# Reading a minibinder interface on sigma-E

The surface covered by this 63-residue minibinder is mostly helical, with a hydrophobic patch bordered by charged and polar side chains. It belongs to the target, an ECF RNA polymerase sigma-E factor from Planctomycetia. All structures and binding outcomes here are computed, and none has been tested experimentally.

Target: MTHDDGHLIQATLRGDSQAYGKLVQKYQDRLLTALVHVCSSRHEAEDALQDAFVQAYLKLSSFAGGSAFYTWLYRIAFNTAISRRRRRRDESSVEQNRELTGEEPEDDGEGVDENLLRQERAVQVQRALGKLSDEHRAILVLREVDGCDYDHIADILELPVGTVRSRLHRARLHLKEELSAILQAEGSEDGYG

Starting binder: MSKYKKINYAEFKGLSIDDKIIAIILRLIAVIVDIENGNYEPEDVKERLKDLLDAAIDVLKQL

Predicted starting complex, target first:
């Protein structure tokens, strides 16, 4: 049914905004699910989804049709989510006037950390993923979370397939290293056994 | 709205044992995160876990 997308795309380019709404309805749930694995919360994923569809609309005339529309849309959404995450990191570091002192609440990501020594394995792996470069984290998410095969990843990231294989290997190596470091640091307090 | 894609064993079989284990770990994390966020269907979770079991047995055969 990718040709159905072509008809909706052309209608959208001719000014039919209802056609774009159909593209949104067709893809929003699949795209939201993918973004949940890239973002730190469902709310962030929903915000990135909205931004992604806006960006896709603005760039729609540049879609050449050489790839499936969803592949092109996915690339935009993934890049949008990563950019929003990088910007949040930068703003958090600069916006310090959230009143510095400890008065502000403690993070609360919600109590998970109250027991650093007892972090669950899932949390440890997620921390290790967060320490990777955006490029390495992105390719691991595409491969292992979203289930994209190598050719699809190559299309999304605009890389040769051989580069996809080598980047996946390097990303996995870095994840192993980061996870090992986290496990070793927490295991040094292993006296709980 | 299942979007689960099974492990591509042609691509998986060529990985080193370490890379296979990392791939399995990441797919397990994806299942856990989807459940925690309420973004799952029970049938999909069951199929994802069966696929991961097969992958783990493939690793075991290399040992």
């Amino acid at each position: 049914m990718t040709h159905d997308d072509g008809h909706l795309i052309q209608a959208t380019l001719r000014g039919d905004s209802q056609a774009y709404g159909k593209l949104v309805q067709k893809y929003q749930d699949r795209l939201l699910t993918a973004l949940v694995h890239v973002c730190s919360s469902r709310h962030e994923a929903e915000d990135a989804l909205q931004d992604a569809f806006v960006q896709a609309y603005l760039k729609l005339s540049s879609f050449a049709g050489g790839s499936a529309f969803y592949t092109w849309l996915y690339r935009i959404a993934f890049n949008t989510a990563i950019s929003r995450r990088r910007r949040r990191r930068d703003e958090s570091s600069v916006e310090q006037n959230r009143e510095l002192t400890g008065e502000e609440p403690e993070d609360d990501g919600e109590g998970v950390d109250e027991n650093l020594l007892r972090q669950e394995r899932a949390v440890q792996v997620q921390r290790a993923l967060g320490k990777l470069s955006d490029e390495h984290r992105a390719i691991l998410v595409l491969r292992e979370v979203d289930g994209c095969d190598y050719d699809h990843i190559a299309d999304i990231l605009e890389l040769p397939v051989g580069t996809v294989r080598s980047r996946l290997h390097r990303a996995r190596l870095h994840l192993k290293e980061e996870l090992s470091a986290i496990l070793q640091a927490e295991g040094s307090e292993d006296g709980y056994g | 709205m299942s979007k689960y894609k099974k492990i591509n064993y042609a691509e998986f079989k060529g990985l080193s044992i370490d890379d296979k284990i990392i791939a399995i770990i990441l797919r397990l994390i994806a299942v856990i995160v989807d459940i925690e966020n309420g973004n799952y269907e029970p049938e999909d979770v069951k199929e994802r876990l069966k696929d991961l079991l097969d992958a783990a047995i493939d690793v075991l055969k290399q040992l």

Each mutant is compared with its parent, the best design so far. Substitutions are always in the binder, and the residues they contact are the target's.

## The charged border

Binder K3 has no steady partner, while D19 hydrogen-bonds to target H169 and rests against R172. What do K3E and D19W do?

Prediction: A large loss, with no reliable binding pose. Tryptophan may be too bulky for this polar spot, though K3E could contribute.

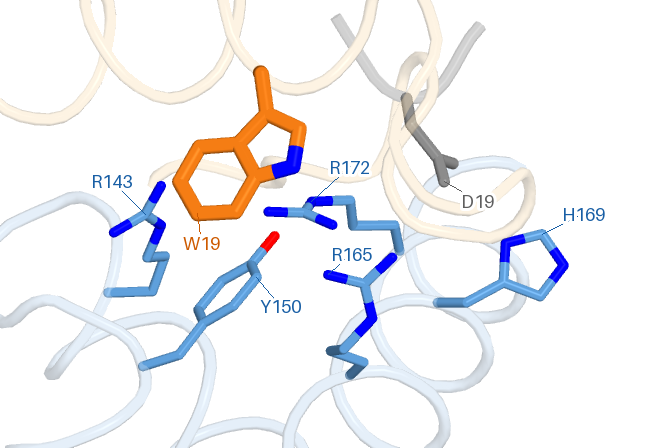
D19W on the parent's pose near target H169 and R172, with the old side chain gray, the new orange and target residues blue. Each close-up shows one of several predicted models, with close polar atoms joined by dashes; only those that persist from model to model count as bonds in the text.

Binder D18 forms a salt bridge with target K176, R27 bridges to E144 and hydrogen-bonds to the R143 backbone, and N39 hydrogen-bonds to T33. How do D18L, R27G and N39D fare?

Prediction: Binding is much weaker, and the placement uncertain. Removing the charges at 18 and 27 probably hurts, and glycine may loosen the helix.

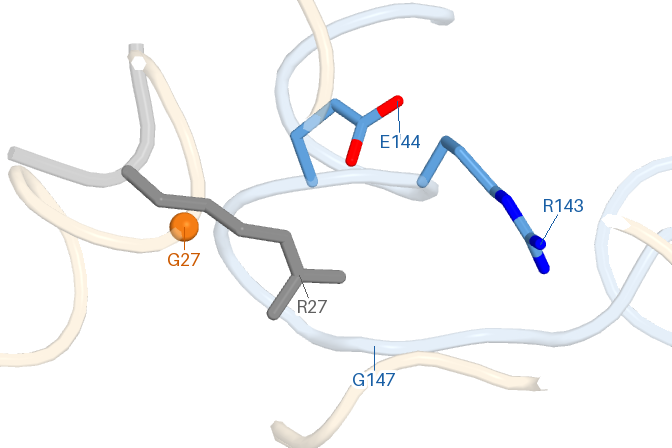
R27G beside target R143, E144 and G147.

Binder K5 lies against target G147. What if K5R is combined with D19E, next to H169 and R172?

Prediction: Binding is stronger. E19 keeps the H169 hydrogen bond and adds a salt bridge to R172, plausibly through its longer reach. R5 still touches G147 but nears the like-charged target R30. Neither substitution is tested alone, and both carry forward.

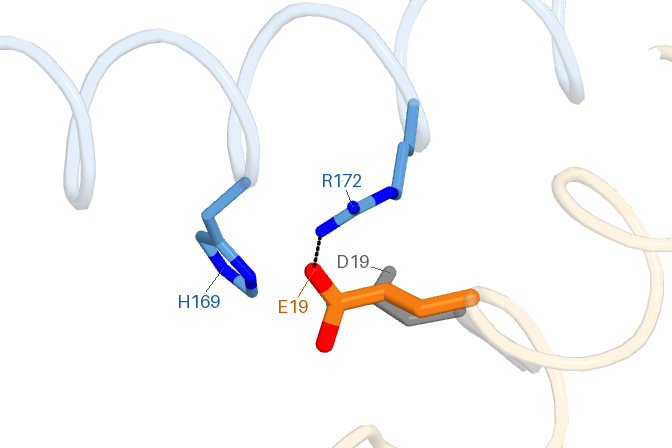
D19E with target H169 and R172.

## Around target E144 and V145

Binder A23 only grazes target E144, the salt-bridge partner of R27. What follows from A23R and R27K?

Prediction: The mutant ranks far lower, without a dependable pose. Arginine may crowd position 23, or lysine may replace R27 poorly.

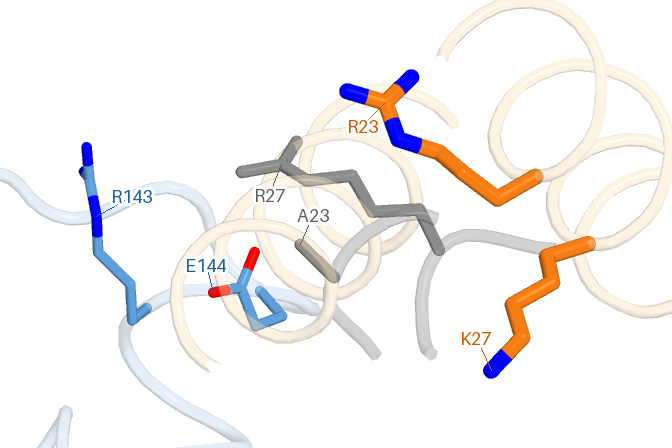
A23R and R27K on the parent's pose, near target R143 and E144.

And A23S alone, at that same glancing contact?

Prediction: A gain. The serine hydroxyl hydrogen-bonds to target E144, apparently supplying a donor with little extra bulk. S23 joins the parent.

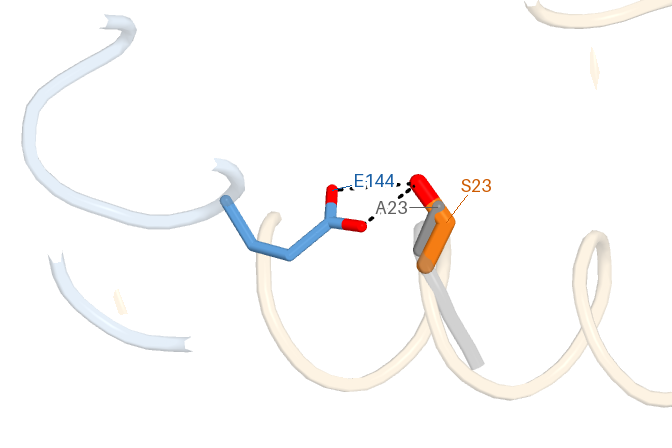
A23S beside target E144.

Binder E11 pairs with target R143 and touches Y150, while A30 sits against V145. How does the calculation treat E11Q with A30P?

Prediction: The pair is disfavored. Q11 trades the salt bridge for a hydrogen bond, and P30 still touches V145. The missing charge or proline's strain on the helix could be responsible.

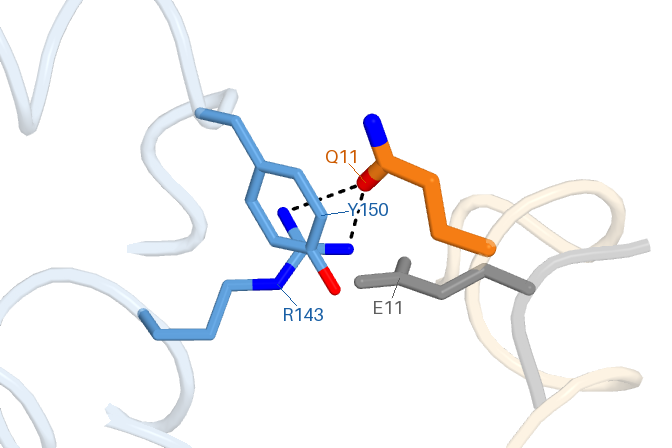
E11Q with target R143 and Y150.

What about A30D alone, facing V145?

Prediction: Binding is weaker, although D30 keeps that contact and hydrogen-bonds to target H37. Placing a charge against valine may cost more than the bond returns.

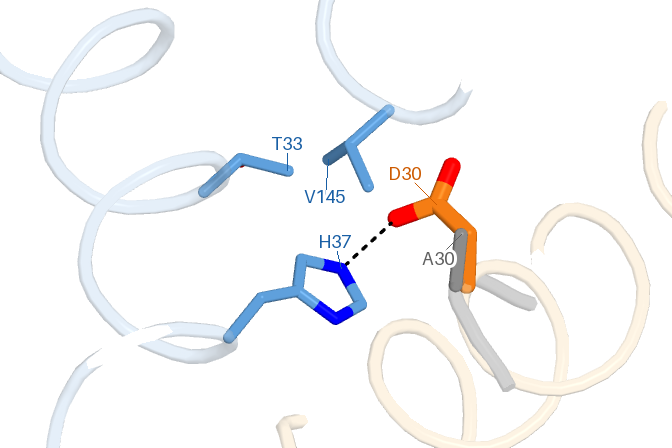
A30D among target T33, H37 and V145.

## The central patch and its flanks

Binder L26 nestles among target L129, L140, E144 and L175. What happens when L26I accompanies E11Q, opposite R143?

Prediction: A large loss. Q11 again gives up the salt bridge, and I26 no longer reaches L129. The drop exceeds that of the earlier E11Q mutant, hinting that leucine's shape matters.

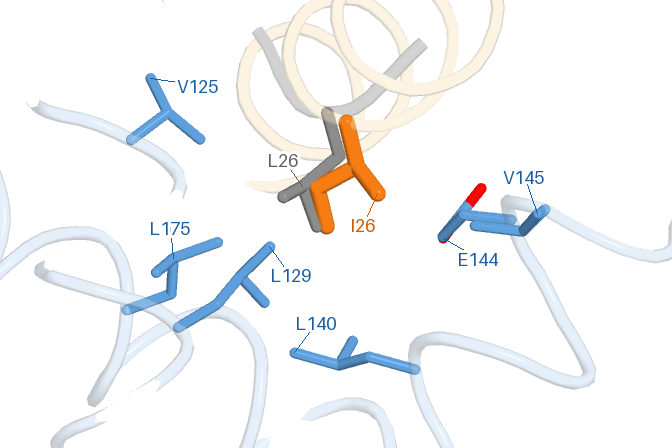
L26I near target L129, L140, E144 and L175.

Binder E11 bridges to target R143, I29 touches A122 and V125, and D34 hydrogen-bonds to H37. Where do E11D, I29N and D34E rank?

Prediction: Higher. D11 bridges to both R143 and R165 and hydrogen-bonds to Y150. N29 now bonds to H37, while E34 only brushes T33. Binder N37 and N39 gain hydrogen bonds to target R42 and D29. This polar network may outweigh the lost hydrophobic packing, and all three substitutions carry forward.

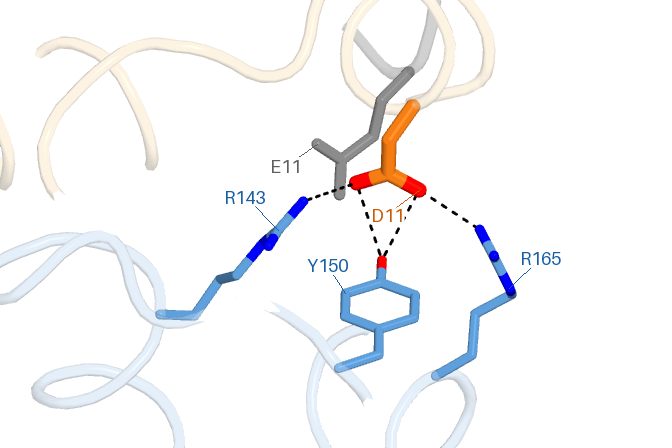
E11D with target R143, Y150 and R165.

Binder L15 leans on target R172, and I22 lies against R172, L175 and K176. What is the effect of L15D and I22D?

Prediction: They severely impair binding, leaving no trustworthy pose. Despite the positive charges nearby, these positions probably need nonpolar bulk against leucine and the long stems of arginine and lysine.

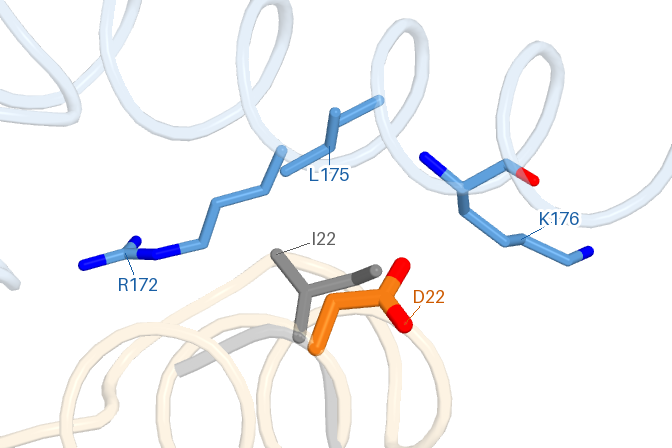
I22D on the parent's pose, by target R172, L175 and K176.

Binder D11 pairs with target R143 and R165, and E34 skims T33. What if D11E and E34D restore the starting residues?

Prediction: Binding is stronger. E11 bridges to R143 and R172, keeping the Y150 hydrogen bond, and D34 bonds to T33. This new parent differs from the one established by A23S only in I29N, so the combined gain of the two accepted steps traces to that asparagine.

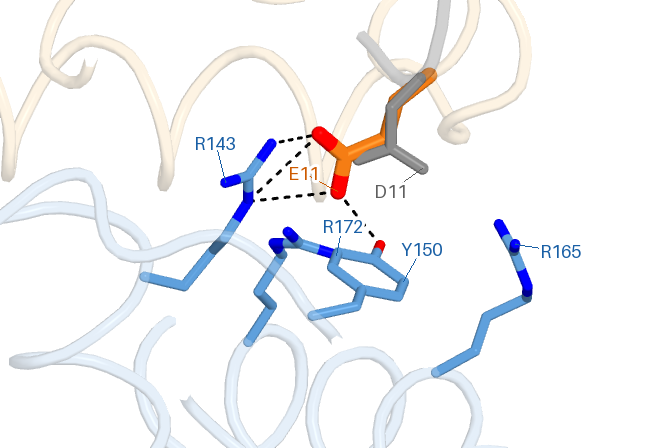
D11E with target R143, Y150, R165 and R172.

Binder E19 engages target H169 and R172, I25 touches V125, and L26 occupies the leucine patch. How do E19D, I25E and L26E perform?

Prediction: They are strongly disfavored, and no convincing pose emerges. Burying carboxylates among hydrophobic residues is the likely problem, and the shorter D19 may add to it.

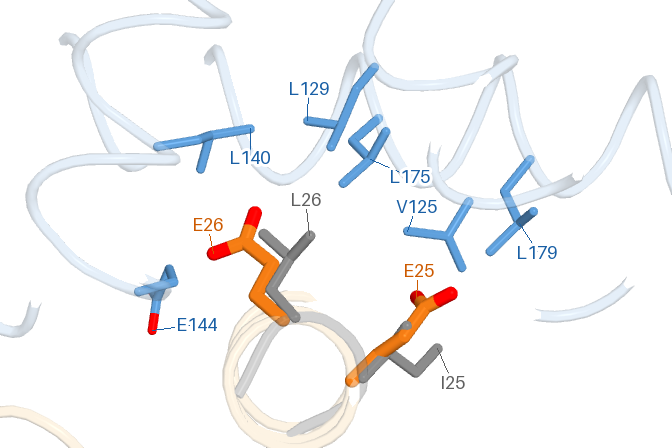
I25E and L26E on the parent's pose, near target V125, L129, L140 and L175.

Binder E36 has no lasting contact, whereas I22 covers target R172, L175 and K176. What do I22N and E36V bring?

Prediction: Much weaker binding, with the pose unresolved. Together with the I22D mutant, this suggests that position 22 needs a hydrophobic side chain, although neither mutant isolates it.

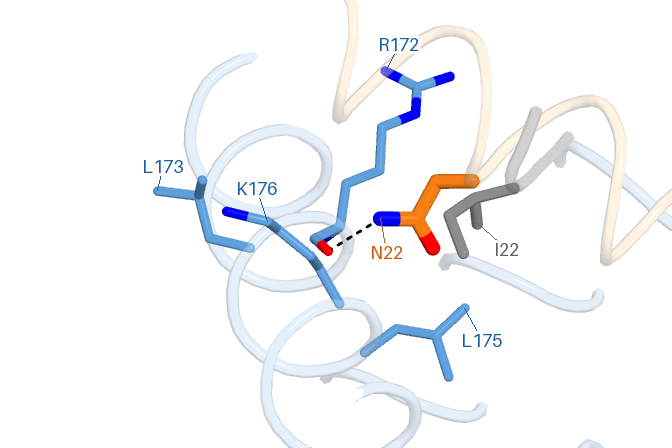
I22N near target R172, L175 and K176.

What does L26Y alone do among target L129, L140, E144 and L175?

Prediction: It ranks far lower. Y26 reaches V145 but leaves L175, and binder N29 and A30 lose their contacts with H37 and V145. The ring seems to fit poorly where leucine sat, disturbing its neighbors.

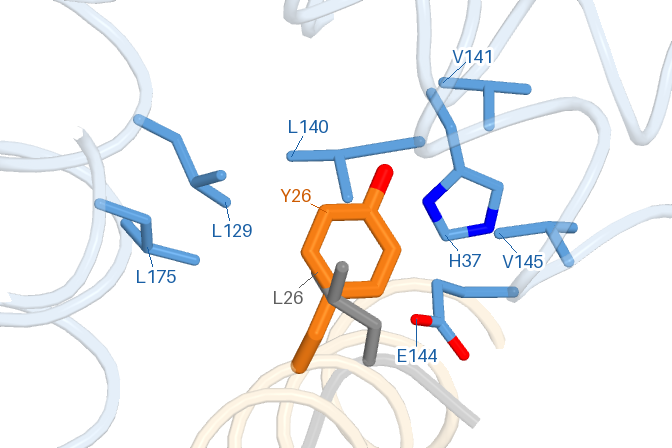
L26Y among target L129, L140, E144, V145 and L175.

Binder R27 bridges to target E144 close to the like-charged R143, and N29 hydrogen-bonds to H37. What comes of R27K with N29T?

Prediction: A loss. K27 keeps the salt bridge and bonds to the E144 backbone, while T29 touches A122 and V125 instead of H37. Binder V33 also loses contact with target T33 and V36. Giving up asparagine may explain this, but R27K appears in an earlier disfavored mutant too.

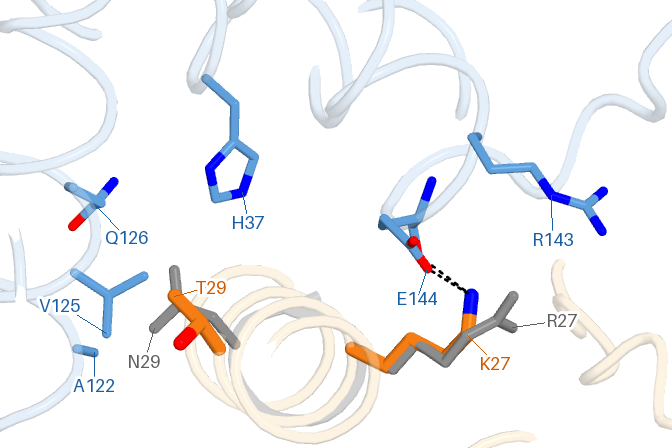
R27K and N29T near target H37, A122, V125, R143 and E144.

## The whole interface

The best design is the parent established by D11E and E34D, carrying K5R, D19E, A23S and I29N relative to the start. Its predicted binding is far stronger than the starting binder's, and its interface is modelled with confidence.

Final binder: MSKYRKINYAEFKGLSIDEKIISIILRLNAVIVDIENGNYEPEDVKERLKDLLDAAIDVLKQL

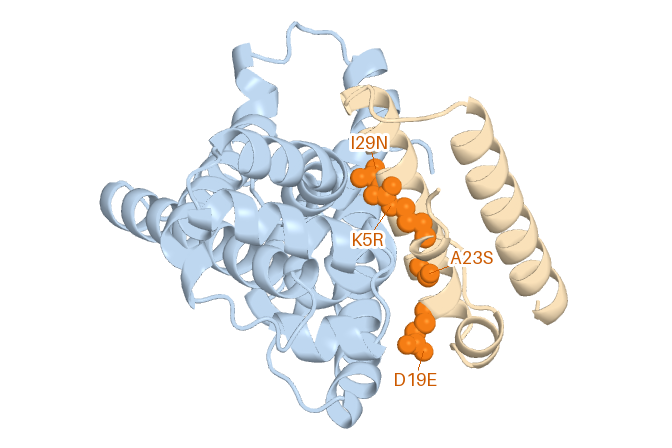
The final complex, target pale blue and binder pale orange, with side chains that differ from the start as orange spheres.

The predictions favor a hydrophobic center on the binder: leucine at 26 against the target's leucine patch, flanked by I22 and I25, with small, uncharged A30 against target V145. Around it they favor acidic binder residues at 11, 18 and 19, facing target R143, R172 and K176. Target E144 is well served by binder S23 and R27, and target H37 by binder N29.

They argue against polar replacements at binder positions 22 and 26, a ring at 26, and a charge at 30. More tentatively, since these changes come only in combinations, they disfavor isoleucine at 26, proline at 30, bulky residues at 19 or 23, and removing the charges that meet the target's border.